Mutating a minibinder against Alba, one variant at a time

The starting design is a helical minibinder of 67 residues that rests its first two helices against a mostly helical patch of Alba, a DNA/RNA-binding protein from the TACK group of archaea. All structures and binding effects here are computed, and none has been measured.

Target sequence: MTEEKQEKEAAPKEEEKPQPKTPSPSENIVLIGKKPVMNYVVACLTFFNSGAKKVIVKARGRAISRAVDTVELLRRAFVKDVQLQNITIGTEEVTRAEGQKANVSSIEIALVKP

Starting binder: PTDEELKMWLEHAENMAKAAKRKKGKKGLREAYRRLMKQLESADHESPAQARRARKALIRIFKRVDQ

Co-folded model of the target and the binder:
Amino acid sequence: MTEEKQEKEAAPKEEEKPQPKTPSPSENIVLIGKKPVMNYVVACLTFFNSGAKKVIVKARGRAISRAVDTVELLRRAFVKDVQLQNITIGTEEVTRAEGQKANVSSIEIALVKP
Amino acid sequence: PTDEELKMWLEHAENMAKAAKRKKGKKGLREAYRRLMKQLESADHESPAQARRARKALIRIFKRVDQ
Repeated sequence: MTEEKQEKEAAPKEEEKPQPKTPSPSENIVLIGKKPVMNYVVACLTFFNSGAKKVIVKARGRAISRAVDTVELLRRAFVKDVQLQNITIGTEEVTRAEGQKANVSSIEIALVKP
Repeated sequence: PTDEELKMWLEHAENMAKAAKRKKGKKGLREAYRRLMKQLESADHESPAQARRARKALIRIFKRVDQ
């Protein structure tokens, strides 16, 4: 007699679906480069107007002045209730195009809406 | 904001309106309008005339996107 058995491994304990949110790093970061200041203001506004409560503005080297300009224009002209949660300065090692390494100054400005 | 900064803000507002309509239809558009109008009304305008012009421009944008 054949005893055939259609095996259905029934023990999925849990992989239930937490797919919507992978544990990626924070994604509300605006990296300041060489574009006009208002472009970066708009990037911050896009996060805040999409519901974000926190945006991190980051810059290195010569872009640091533009990062401060960006935050001040955003706060002064468009989002007066935004608060600077903290400002961190530091040094980052970067690798240039030919593999050379250099140290550059950096800033990180955390903006929060109450 | 200056008039040029406000022009860029209005372009941002239109992009947000289009995205909201695509994602959630008319409900999304109403939510985006409310949020963006509140932001515009609290902005540090250079004059009452600037504020009035900007408000009218935002209304026109949302009417156009709503079509």

At the binder's N-terminus, P1 lies against target A77 and F78. Along helix 1, E5 meets target M38 and L73, M8 meets target M38, and W9 leans on target F78. H12 covers target V42, L45 and T46 and hydrogen bonds to target N49, around which the binder's M16, R35, L36 and Q39 also gather. After helix 2, binder D44 makes a backbone hydrogen bond with target A77 and a salt bridge with target K80.

Mutations are always in the binder, and each variant is compared with the parent sequence, meaning the best design so far.

The first change is S42D, and the predicted hold on the target is neither tighter nor looser. S42, on helix 2, only grazes target F78 and K80, and the aspartate only grazes K80. An acid near a lysine can form a salt bridge, but none appears here. The serine stays.

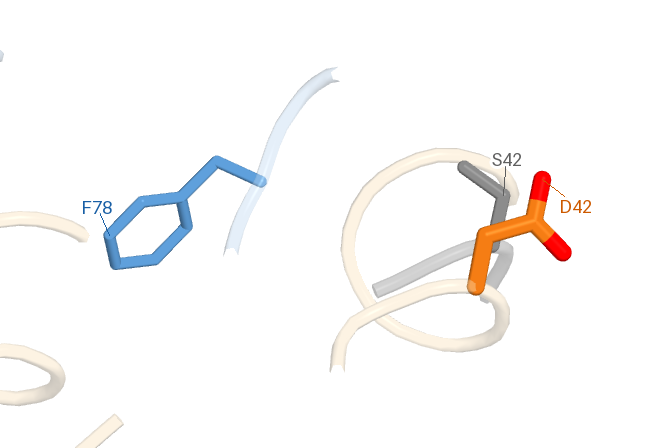
S42D near target F78, with the old side chain gray, the new one orange and the target's residues blue. Only one of the repeated predictions is pictured each time, with dashes for its possible hydrogen bonds; some don't hold up in repeat predictions, and the text doesn't count them.

In this binder, E5R, L6K and M16I together are predicted to reduce binding sharply. The variant has no reliable placement on the target, so there are no new contacts to inspect. Two positive charges arrive on helix 1 near the hydrophobic target residues M38, L73 and F78, while a beta-branched side chain replaces the methionine against target T46 and N49. Either could be the trouble, and all three mutations are dropped.

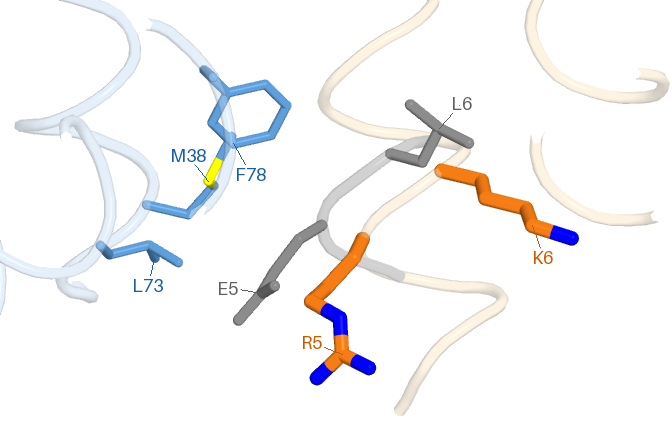
E5R and L6K laid onto the earlier pose, with target M38, L73 and F78.

When E5Q and M16F are introduced, the modelled complex is tighter. Q5 keeps the glutamate's contacts with target M38 and L73, presumably at less cost now that no charge sits against them. F16 lies on target N49 and S50, where methionine lay on T46 and N49, and binder R35 stops resting against N49. The two contributions can't be separated here, and both mutations enter the parent sequence.

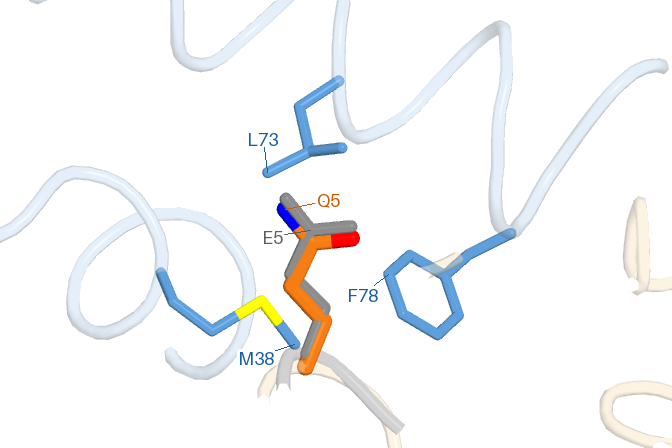
E5Q with target M38, L73 and F78.

The variant with A17L, A43M and D44S seems, by prediction, to bind far less strongly than the parent sequence. Position 17 has no lasting target contact either way. In the loop, M43 settles on target F78, and binder H45 picks up target K80, but S44 loses the backbone hydrogen bond to target A77. Serine has the same backbone atoms as aspartate, so that loss suggests a shifted loop. The set is discarded.

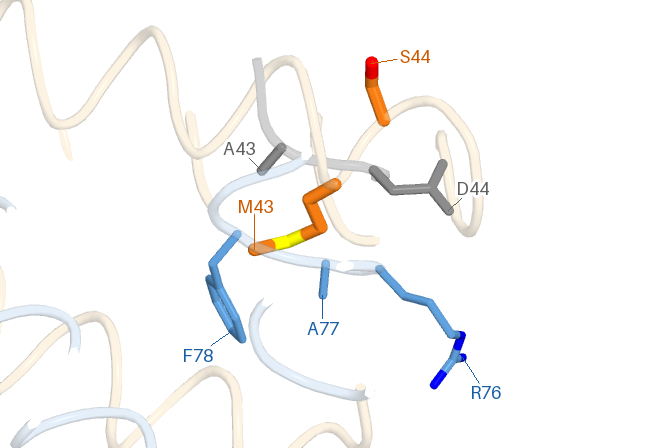
A43M and D44S with target R76, A77 and F78.

Owing to Q5D and D44N, the predicted complex weakens. The shorter D5 still reaches target M38 but loses L73, and it returns a charge to that hydrophobic spot. N44 keeps the backbone bond to target A77 while giving up a negative charge near target K80. Both are plausible costs, and a new contact between binder M8 and target N39 doesn't make up the difference. Neither mutation is kept.

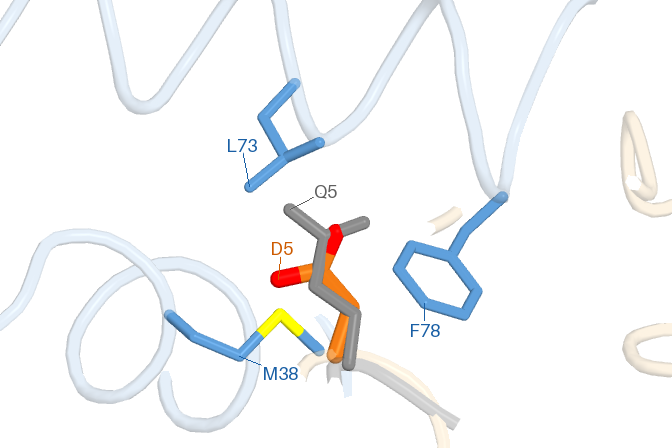
Q5D with target M38, L73 and F78.

Once A43M alone is in the sequence, affinity is expected to be higher. Alanine hardly reaches target A77 and F78, whereas the long, flexible methionine lies against F78, and its sulfur-containing side chain is a good partner for an aromatic ring. This points to A17L, D44S or the combination as the cause of the earlier triple's loss. M43 joins the parent sequence.

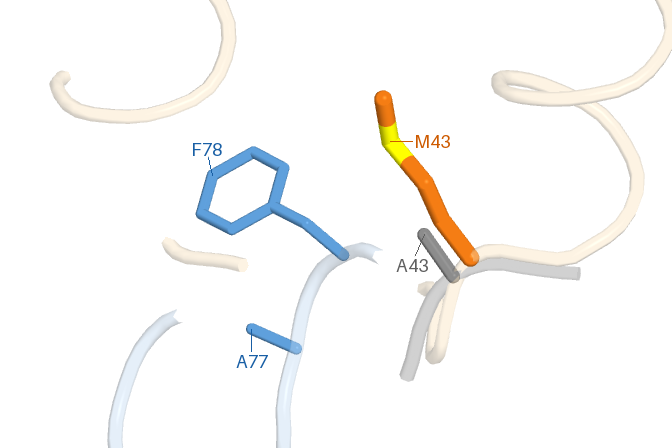
A43M with target A77 and F78.

The next change is H12F, and the computed hold is much looser. Phenylalanine covers target V42, L45 and T46 just as histidine does, but it can't make the hydrogen bonds that H12 now forms with target T46 and N49. With these particular binder neighbours, losing those bonds may leave the target's polar groups poorly satisfied. H12 stays.

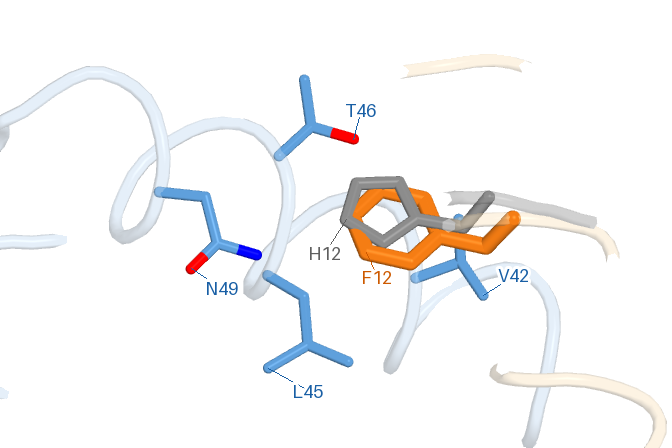
H12F with target V42, L45, T46 and N49.

In this binder, H12Y, Q39N and S42Q together boost predicted binding. Y12 keeps a ring over target V42, L45 and T46, and it hydrogen bonds to target N49 and the L45 backbone. On helix 2, the shorter N39 retains glutamine's bond to target N49, nestles against that residue and adds a bond to the target's F78 backbone. Q42 only brushes target K80 and D81. The new bonds may explain the gain, though no single mutation can be credited. All three are carried forward.

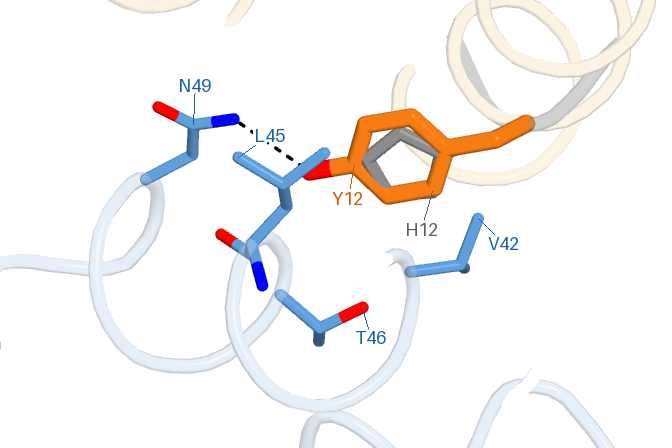
H12Y with target V42, L45, T46 and N49, the old binder laid onto the new pose.

When N15L, R22K and D44Y are introduced, the modelled complex is weaker. Positions 15 and 22 on helix 1 have no consistent target contact before or after. Y44 loses both the backbone bond to target A77 and the contact with target K80, which makes it the likeliest cause, even though binder Q42 gains a hydrogen bond to target D81. The parent sequence stands.

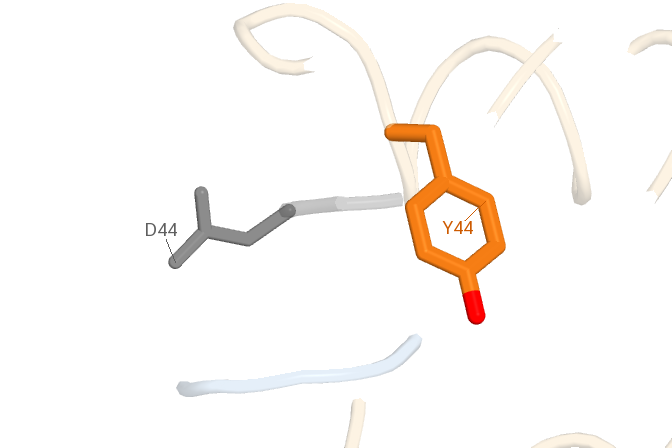
D44Y, the old binder laid onto the new pose, with no target residue close enough to draw.

It seems from the prediction that the variant with Q5E and A19N binds less strongly than the parent sequence. E5 touches the same target residues as Q5, M38 and L73, and position 19 stays out of contact, so the contacts alone don't explain it. A charge beside hydrophobic side chains is a reasonable guess, consistent with the other substitutions at position 5, but asparagine is also a poorer helix former than alanine. Neither is kept.

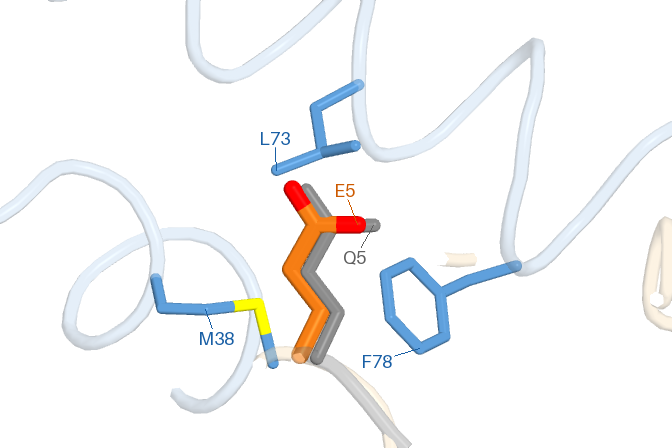
Q5E with target M38, L73 and F78.

With P1V, K23E and N39S, the computed complex weakens greatly. S39 loses the hydrogen bonds to target N49 and the F78 backbone, probably because it is too short to span them. V1 keeps target F78 but loses A77, and binder Q5 comes off target L73. Position 23 has no steady partner in either form. Binder R35 gains a bond to the target's N49 backbone, but two parts of the interface have lost contacts at once, and the variant is dropped.

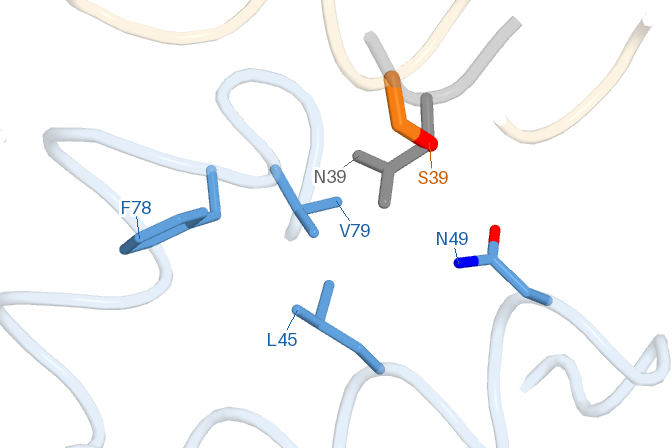
N39S with target L45, N49, F78 and V79.

Once F16M is in the sequence, predicted affinity is much lower. The methionine doesn't hold the ring's contact with target N49, and binder N39 loses its hydrogen bond to N49 too, while binder R35 bonds to that residue's backbone. This single reversal shows that F16 matters in the present sequence, perhaps because its rigid ring helps organize the side chains around target N49. F16 stays.

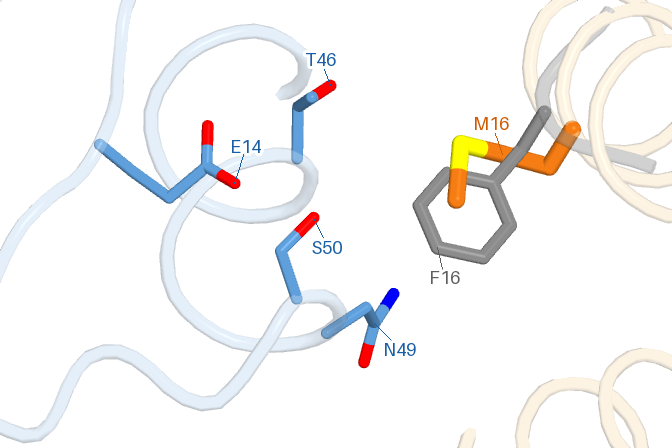
F16M with target E14, T46, N49 and S50.

The change now is P1F, and the predicted hold is far looser. Proline sits compactly on target A77 and F78, whereas the phenylalanine variant can't be placed on the target with confidence. A large ring may not fit there, though without a trustworthy structure that is a guess. P1 is retained.

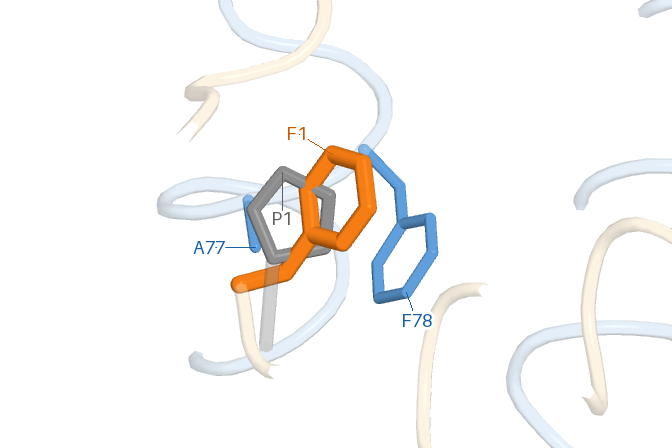
P1F with target A77 and F78.

In this binder, R22L, K24R and N39Q cut predicted binding heavily. Positions 22 and 24 make no lasting target contact. Q39 still hydrogen bonds to target N49 and now touches target L45, but it loses the bond to the target's F78 backbone, while binder R35 again finds the N49 backbone. One extra methylene seems to misplace the amide, although the two helix 1 mutations may share the blame. None is adopted.

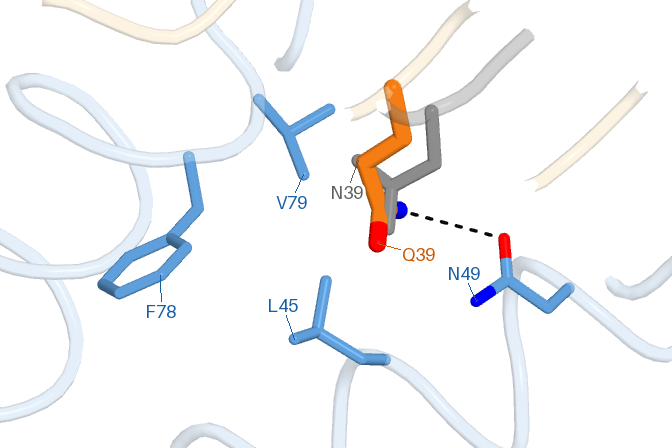
N39Q with target L45, N49, F78 and V79.

When K23W is introduced, the modelled complex is weaker. Neither lysine nor tryptophan at this helix 1 position holds on to any target residue, so the contacts offer no explanation. K23 stays.

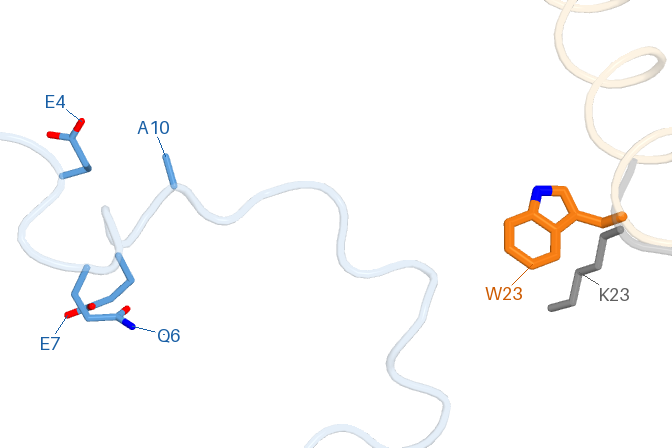
K23W with target E4, Q6, E7 and A10.

The Y12F variant appears, in the prediction, to bind about as strongly as the parent sequence. The ring still covers target V42, L45 and T46, while the bonds to target N49 and the L45 backbone go with the hydroxyl. Those bonds therefore look dispensable here, even though H12F was very costly earlier. Possibly binder N39, absent then, now supports this region well enough. With no gain, Y12 stays.

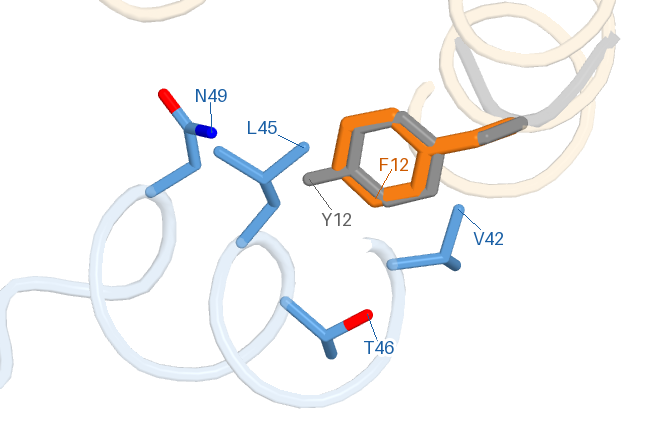
Y12F with target V42, L45, T46 and N49.

With R22E, the computed complex stays about as strong as before. Neither side chain has a steady target partner, which may be why reversing the charge matters so little. Binder Q42 gains a hydrogen bond to target D81 without evident benefit, and the parent sequence is unchanged.

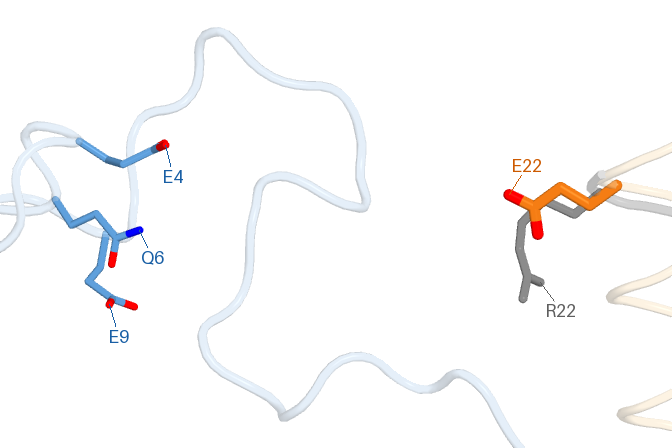
R22E with target E4, Q6 and E9.

Once F16R, L36F and D44E are in the sequence, expected affinity is far lower, and no dependable binding arrangement emerges. In the parent sequence, F16 and L36 both rest on target N49, while D44 holds target A77 and K80. Added charge and bulk around N49 could be disruptive, as could a longer acid in the loop, but these can't be told apart. All three are dropped.

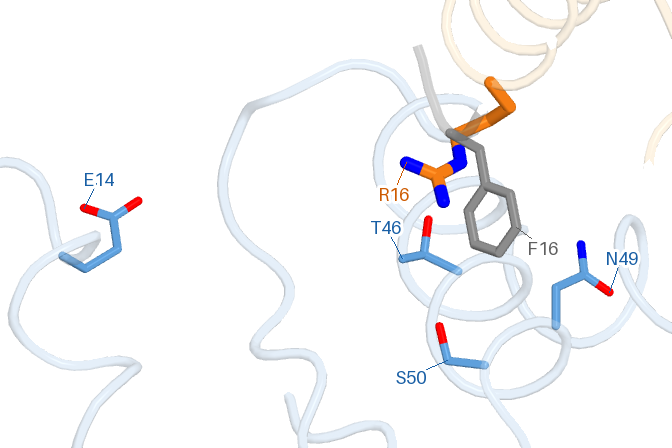
F16R with target E14, T46, N49 and S50.

The changes here are F16Y and L36R, and the predicted hold is much looser. Both positions lose their contact with target N49, and the binder sits on the target differently. A hydroxyl and a charged side chain may spoil the nonpolar pair that helices 1 and 2 present to N49, though neither mutation is tested alone. The parent sequence is kept.

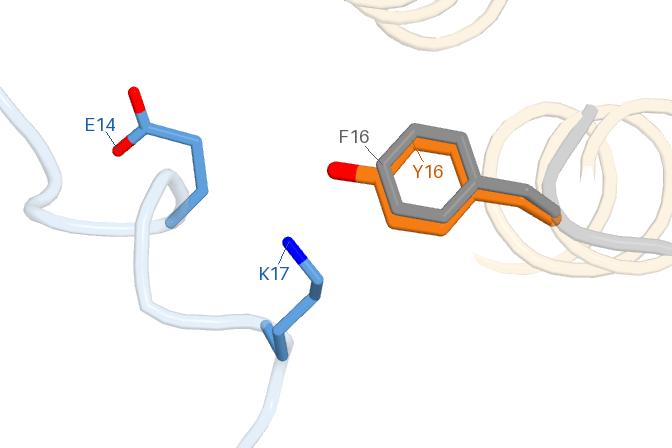
F16Y with target E14 and K17, the old binder laid onto the new pose.

The best design overall carries E5Q, H12Y, M16F, Q39N, S42Q and A43M. It is predicted to bind far better than the starting design, with a confidently modelled interface.

Final binder: PTDEQLKMWLEYAENFAKAAKRKKGKKGLREAYRRLMKNLEQMDHESPAQARRARKALIRIFKRVDQ

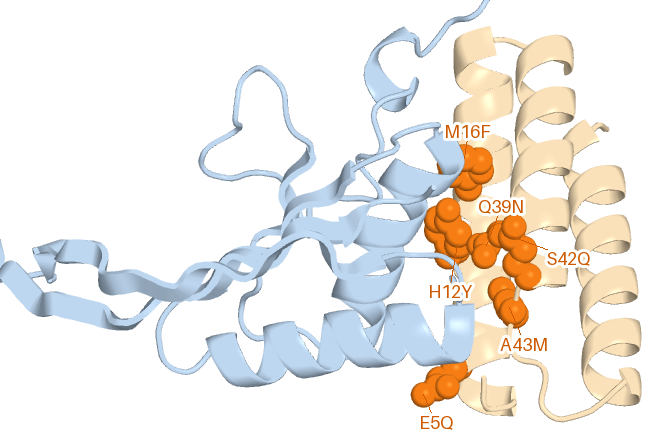
The final complex, with the target pale blue, the binder pale orange and the side chains that differ from the start as orange spheres.

For this target, the predictions favor a binder that surrounds target N49 and covers the hydrophobic surface beside it. That means an aromatic ring at binder position 12 over target V42, L45 and T46, where tyrosine and phenylalanine do about equally well in the final setting. It also means nonpolar F16 and L36 against target N49, and an asparagine at position 39 linking N49 to the target's F78 backbone. The case for F16 rests on a single mutation, while those for L36 and N39 come from combined ones.

Around target F78, the predictions favor a compact proline at binder position 1 and a methionine at 43, followed by D44 holding the loop against target A77 and K80. Beside target M38 and L73, neutral glutamine looks the best of the residues tried at position 5, although it is never tested alone. Binder M8 and W9 also cover target M38 and F78 but are never varied.

The things to avoid, going by these predictions, are charge at binder position 5, a large ring at 1, methionine at 16, more polar residues at 16 and 36, a shorter or longer side chain at 39, and replacing D44. Positions 22 and 42 each tolerate an acid, but K23W shows that a position without steady contacts isn't automatically free to change.